# Design review of a nanobody against ribonuclease VapC

The site on this actinomycete ribonuclease, VapC, posed a mixed chemical problem. Its largely helical surface placed hydrophobic side chains among arginines, acidic residues and exposed backbone, so a binder had to cover the nonpolar parts without stranding polar groups away from water. Binding was never measured, and all structures and outcomes here came from computational prediction.

Target sequence: MTYLLDTNVISELRKSSRVANPSVRAWVAARRPSELYLSVITVMEIEIGIGRVERRDSVQGKRLRSWLEDEVLDVFAGRILDLDLASARRAAQSHVPDPRPERDTMIAATASEHGMTVVTRNTKDFSQLGVPTIDPWTS

Starting nanobody: QVQLVESGGGLVQVGGSLRLSCVVSGSDFSKSWIGWYRQAPGKRREMVADIVLGTITIYAGSVKGRFTISRDNAKKTSYLQMNNVKPEDTGVYYCRLLGDGEYWGQGTQVTVSS

In silico complex, binder last:
Amino acid sequence: MTYLLDTNVISELRKSSRVANPSVRAWVAARRPSELYLSVITVMEIEIGIGRVERRDSVQGKRLRSWLEDEVLDVFAGRILDLDLASARRAAQSHVPDPRPERDTMIAATASEHGMTVVTRNTKDFSQLGVPTIDPWTS
Amino acid sequence: QVQLVESGGGLVQVGGSLRLSCVVSGSDFSKSWIGWYRQAPGKRREMVADIVLGTITIYAGSVKGRFTISRDNAKKTSYLQMNNVKPEDTGVYYCRLLGDGEYWGQGTQVTVSS
């Protein structure tokens, strides 16, 4: 089984062991590295957050940049999924009849196209998009 | 061919310290989960400590605050620093690498004596 990790999971894992939720860490530790994937949309969200921090706190911004470049992108090399045409068309269908959060629809469509389960704290938003979800905070 | 070689096991007195090492060859070490497991006589093999996603450490409750796992990617080596050891820490300690497959070392015996 393969899993697509949402931004809130990656952000939680970045925290120190003293602060991070132990259930989230235990859930990840029980998975093989080859089972864990990211969407390019998740990477984009991380980049946006880092850019905002860099504008207000250059020291913390450098730490987050190093974490992204030296840990996240290295660990997930080969397992970061693009938004391809099929996924984009599926994401578009989720906006009719009712508009939905755009990034969530793109992540959900990517998961559906690859037969993956979305791992997120925000299960309400993703369950409405008809994809399997896991909340590692309560597992 | 992936190989894991443990070292550093032996006899240690209660309250003492011991450092285990695991040298890994034939794998993409930096992209793998690396951990230490142990098995006491008559018990199941249990997780002691893991490093996942490069730097995230997980500890069994029974060793938290006493044991420290670390890794050196340049040397492809994982360490388990065991401090303030207790009789219940006695067992065979195994290094585990989890990547595209699951790989185990031969085990190293740790015996805690009073």

In the starting model, binder W33 in CDR1 lay against target P33, L36 and V75, while binder L53 in CDR2 met target L13, V28 and F76. In CDR3, binder L98 rested on target R32. Every mutation was in the binder, and each mutant was compared with the baseline, the best design up to that point. Numbering is sequential along each chain and follows no antibody scheme.

1. S30Y, I56V and L98G together were predicted to weaken binding. In the baseline, binder S30 had grazed target D74, binder I56 had contacted target L13 and R25, and binder L98 had covered target R32. The mutant could not be placed reliably, so lost packing from the shortened side chains was only a possible explanation.

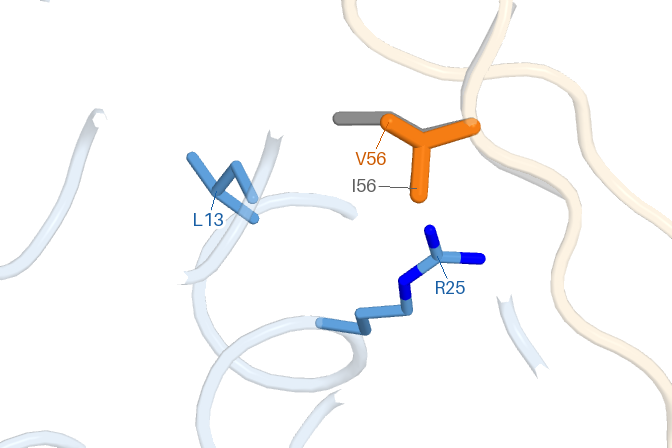
I56V laid onto the earlier pose near target L13 and R25, with the old side chain gray, the new one orange and target residues blue. The close-ups each come from a single predicted structure, whose polar contacts are dashed; a bond that most other predictions lack is treated as absent in the text.

2. G99F was predicted to strengthen binding greatly and became the baseline. The CDR3 glycine had only skimmed target R32, P33 and S34. Phenylalanine lay against P33 and S34, and its backbone hydrogen-bonded to S34. Binder K31 also gained contact with target A77, although binder L53 left target V28. Aromatic rings pair well with proline, and replacing glycine may also have steadied the loop.

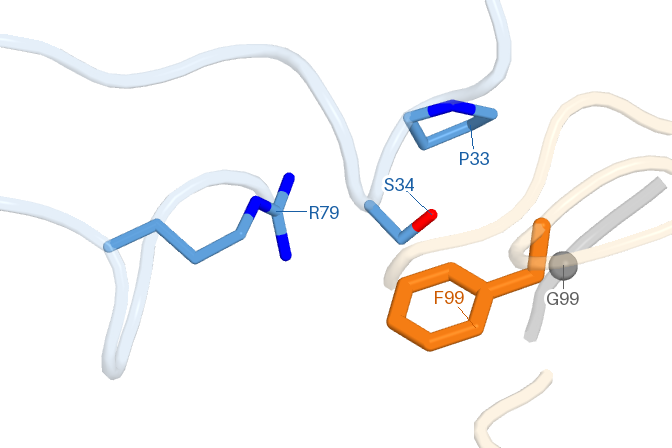
G99F with target P33, S34 and R79.

3. W33A was predicted to be damaging. The tryptophan had spanned target V28, A29, P33, L36 and V75 and hydrogen-bonded to the backbone of target V28 and R31, whereas alanine scarcely reached P33. Binder L53 and I58 picked up nearby contacts, but these apparently could not replace the indole ring.

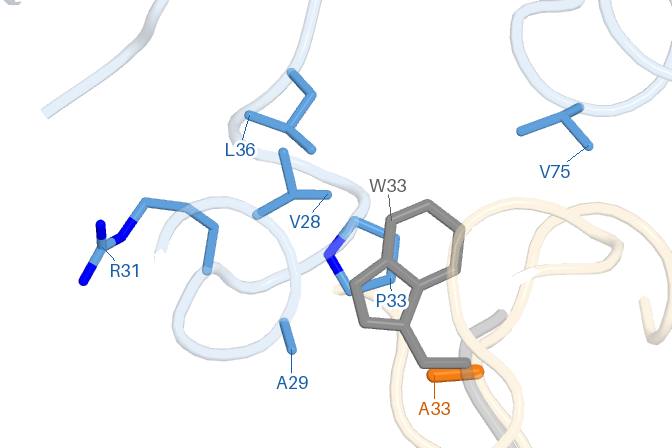
W33A with target V28, A29, R31, P33, L36 and V75.

4. Combining G54D, F99L and D100A was predicted to weaken binding severely, and no dependable complex emerged. The mutations put a charge where glycine had brushed target V75, removed the ring beside target P33, and replaced an aspartate whose backbone had bonded to target R32. Their effects could not be separated.

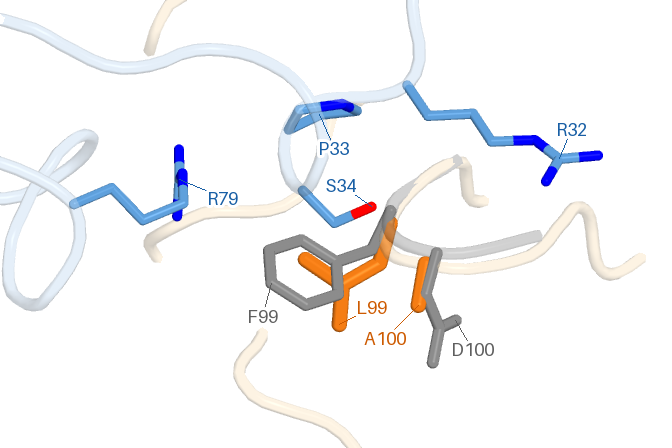
F99L and D100A laid onto the earlier pose, with target R32, P33, S34 and R79.

5. G101D alone was predicted to be highly damaging. This CDR3 glycine had lightly touched target R32, yet aspartate formed no salt bridge or other lasting contact. Binder F99 and D100 gained contacts, but binder W33 lost its hydrogen bonds to the target backbone and its contact with target V75. The mutation may have shifted the binder at the tryptophan's expense.

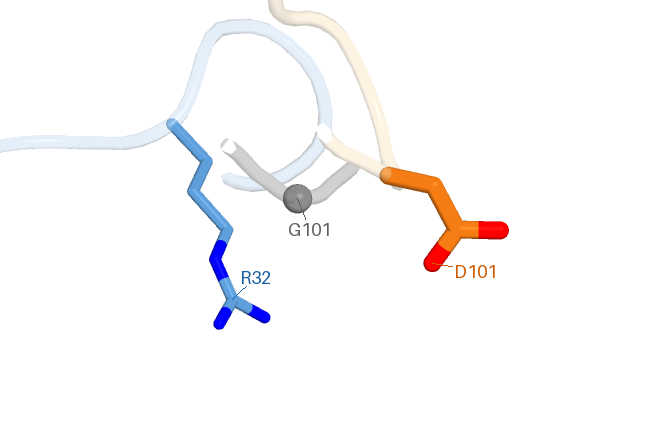
G101D with target R32.

6. The mutant carrying L98Y, F99R and D100G was predicted to weaken binding sharply. The original residues had engaged target R32, P33 and S34, and their replacements gave no trustworthy arrangement. Adding an arginine and removing an acid near target R32 and R79 may have caused repulsion.

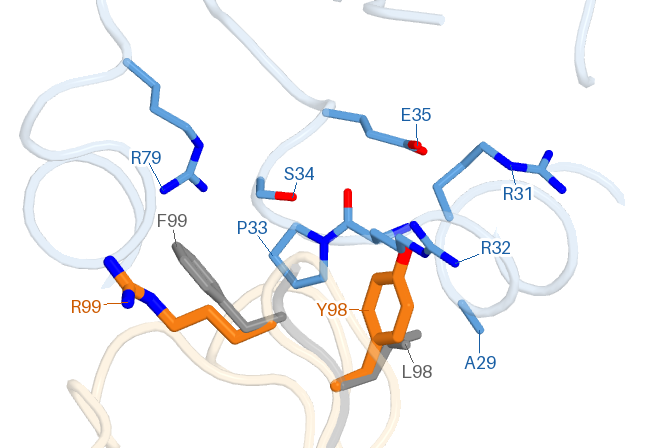
L98Y and F99R laid onto the earlier pose, with target residues including R32, P33, S34 and R79.

7. W33S, I56L and F99N were predicted to be very damaging, and the binder's position became uncertain. Small polar residues replaced the rings that had flanked target P33, a plausible cause. Any effect of reshaping the side chain beside target L13 and R25 remained unknown.

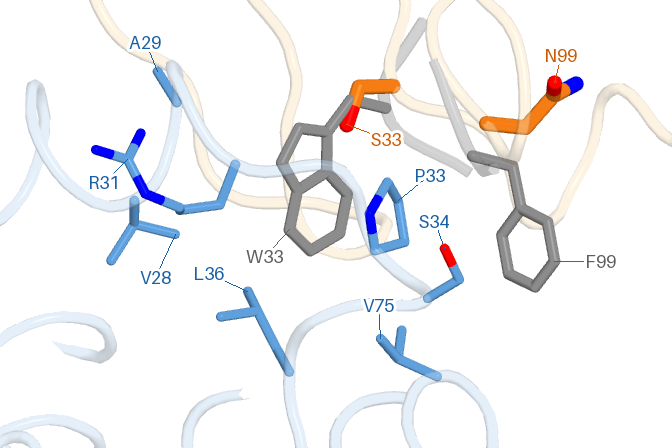
W33S and F99N with target V28, A29, R31, P33, S34, L36 and V75.

8. Together, I56Q, L98E and F99I were predicted to weaken binding substantially. Polar groups replaced hydrocarbon beside target L13 and R32, and the ring at target P33 was removed. Poorer nonpolar packing was a reasonable guess, but the model was too uncertain to show new contacts.

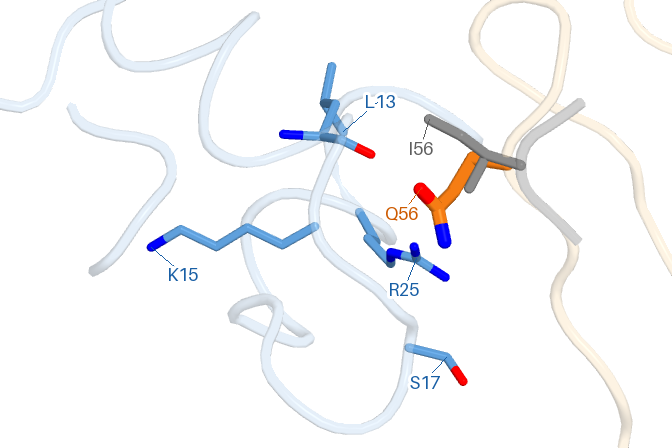
I56Q laid onto the earlier pose, with target L13, K15, S17 and R25.

9. S30T, S32Y and F99W were predicted to be strongly damaging. The new tryptophan stayed against target P33 and S34 and reached R79, but lost the backbone-to-backbone bond with S34. Binder T30 hydrogen-bonded to target D74, while binder Y32 found no steady partner. Binder K31 let go of target A77, and binder W33 lost its bond to target V28, suggesting that the added bulk disturbed CDR1.

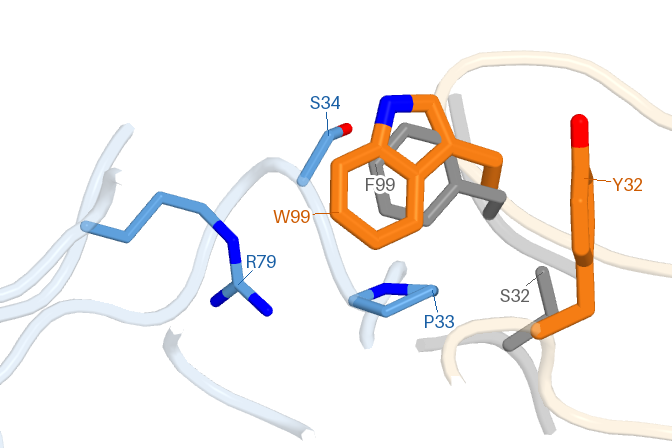
F99W and S32Y with target P33, S34 and R79.

10. I58Y, L98W and F99V were predicted to weaken binding greatly, leaving no reliable placement. Large rings replaced aliphatic side chains at target R25 and R32, while valine offered target P33 less surface. Crowding, lost packing or both could have been responsible.

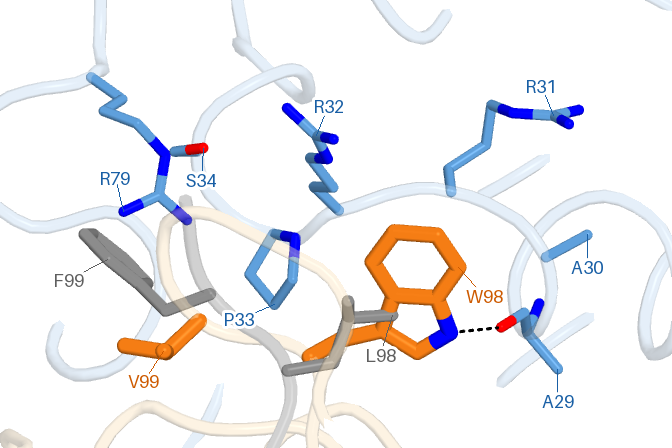
L98W and F99V with target residues including R31, R32, P33 and S34.

11. S32N, T57S and D100N were predicted to be severely damaging. Binder N32 made no stable contact, binder S57 kept the backbone bond to target R25, and binder N100 added contacts with target S34. These local changes did little to explain the result. As with G101D, however, binder W33 lost its hydrogen bonds and its contact with target V75, which may have mattered more.

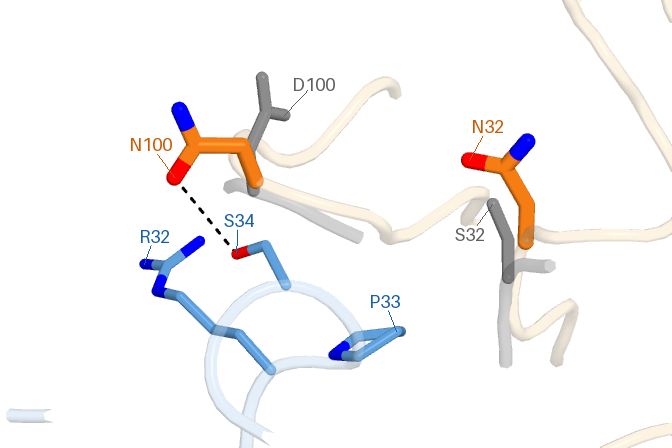
D100N and S32N with target R32, P33 and S34.

12. K31R, I56T and F99Y were predicted to be advantageous, and all were carried into the new baseline. Binder T56 retained isoleucine's contacts with target L13 and R25 and added a hydrogen bond to the L13 backbone. Binder Y99 matched phenylalanine's contacts, while binder R31 kept target V75 but lost A77. The threonine hydroxyl was a plausible source of the gain, though it was not tested alone.

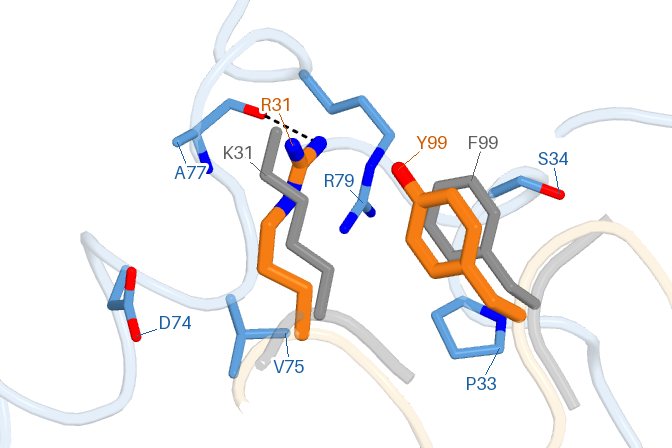
F99Y and K31R with target P33, S34, D74, V75, A77 and R79.

13. R31T, L98W and Y99T were predicted to weaken binding by a wide margin. The baseline residues had contacted target V75, R32 and P33, respectively. With no convincing model of the mutant, the effect of the shorter threonines could not be distinguished from that of the bulky tryptophan.

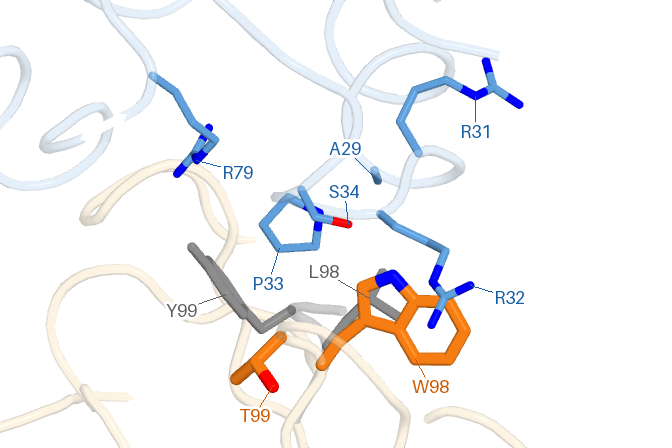
L98W and Y99T with target A29, R31, R32, P33, S34 and R79.

14. R31K, V52I and Y99F were predicted to strengthen binding, and this mutant became the baseline. Binder K31 regained target A77, binder F99 kept tyrosine's contacts, and binder L98 recovered target P33. Binder I52 met target V28 and A29 as valine had, perhaps filling the space better. Because positions 31 and 99 had reverted, the net advance over mutant 2 belonged jointly to V52I and I56T.

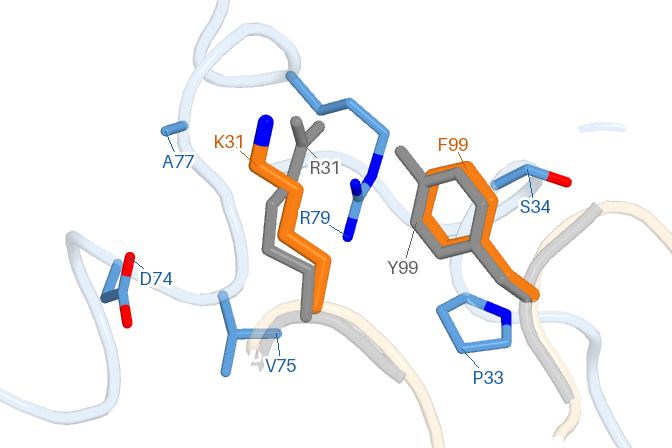
Y99F and R31K with target P33, S34, D74, V75, A77 and R79.

15. I52T, L53D and F99E were predicted to be highly damaging, and the complex could not be modelled with confidence. Binder I52 had covered target V28 and A29, binder L53 had met target L13, V75 and F76, and binder F99 had lain on target P33. Burying polar or charged replacements against these nonpolar surfaces was probably costly.

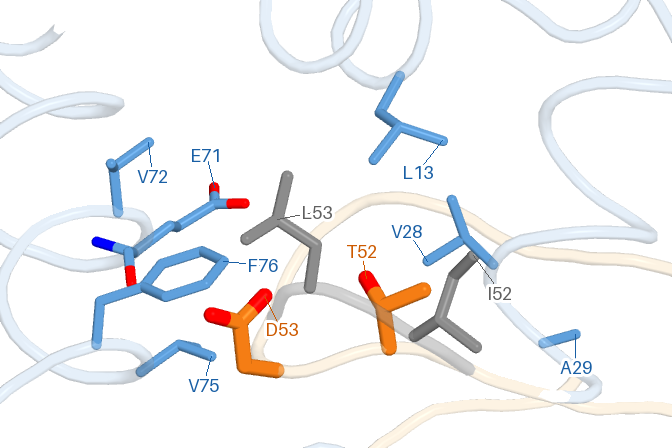
L53D and I52T laid onto the earlier pose, with target residues including L13, V28, A29, V75 and F76.

16. L53A, G54Y and F99Y were predicted to weaken binding sharply. Binder Y54 reached target L13, W67, E71 and V72 and bonded to the backbone of target I10, while binder Y99 added a hydrogen bond to target R79. Binder A53, however, lost target F76 and only grazed L13 and V75, and binder T55 lost its backbone bond to target E71. The new contacts apparently did not repay the losses.

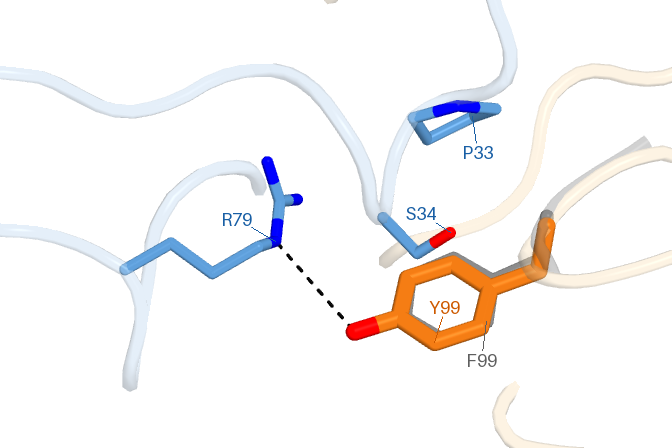
F99Y with target P33, S34 and R79.

17. T57F, L98E and D100E were predicted to be very damaging. Binder E98 formed a salt bridge with target R32, but binder E100 lost the backbone bond to that arginine, and binder F57 merely kept the backbone bond to target R25. Binder K31 and W33 both withdrew from target V75, so wider disruption may have outweighed the charge pairing.

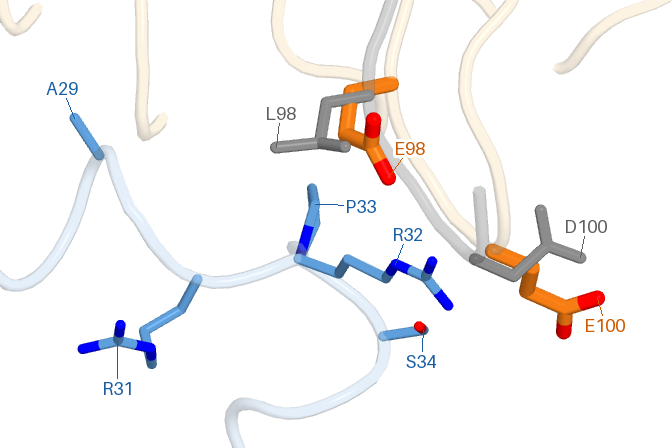
L98E and D100E with target A29, R31, R32, P33 and S34.

18. L53R alone was predicted to weaken binding severely. Leucine had nestled against target L13, V75 and F76, whereas the arginine mutant had no credible placement. This hydrophobic patch probably could not accommodate a long, charged side chain.

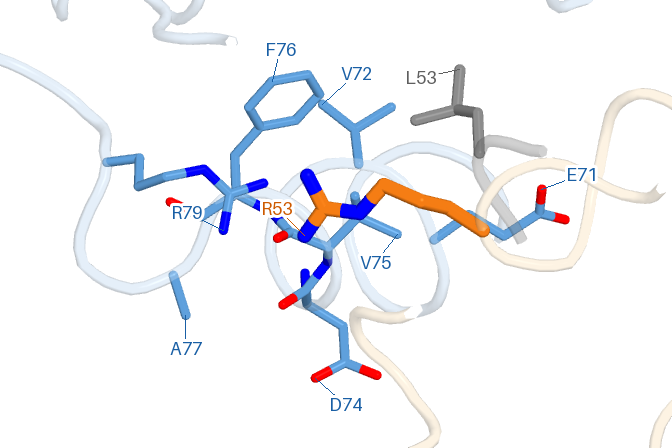
L53R laid onto the earlier pose, with target residues including E71, V72, V75 and F76.

The best design was mutant 14, which differed from the start by V52I, I56T and G99F. Its interface was modelled with confidence, and together these mutations were predicted to strengthen binding greatly.

Final nanobody: QVQLVESGGGLVQVGGSLRLSCVVSGSDFSKSWIGWYRQAPGKRREMVADIILGTTTIYAGSVKGRFTISRDNAKKTSYLQMNNVKPEDTGVYYCRLLFDGEYWGQGTQVTVSS

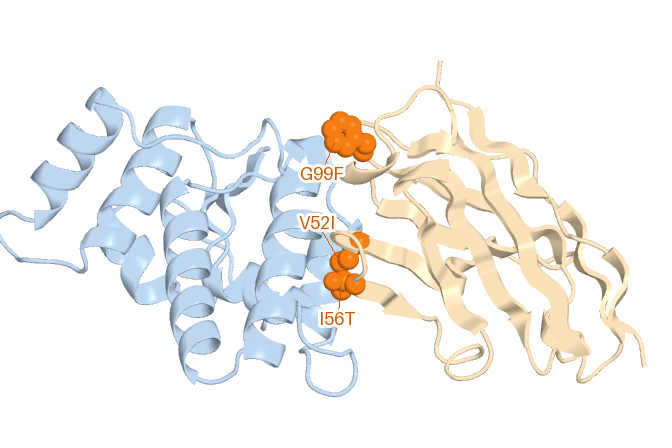
The whole final complex, with the target pale blue, the binder pale orange and the side chains that differ from the start as orange spheres.

The predictions favored a hydrophobic center edged by hydrogen bonds to the target backbone. Single mutations gave the clearest support to three binder residues: F99, an aromatic ring against target P33 and S34; W33, a broad ring that also bonded to the target backbone; and L53, an aliphatic side chain against target L13, V75 and F76. Tyrosine could make the same contacts at binder position 99. Combined mutations further favored nonpolar I52 in the binder, beside target V28 and A29, and the hydroxyl of binder T56, near the target L13 backbone.

The predictions disfavored shrinking binder W33, placing a charge at binder position 53 and putting aspartate at binder position 101. Mutants that replaced binder L98 or D100, or removed the ring at position 99, also fared poorly, though all carried other mutations. New salt bridges or aromatic contacts brought no predicted net benefit when the existing contacts of binder W33 or L53 were eroded.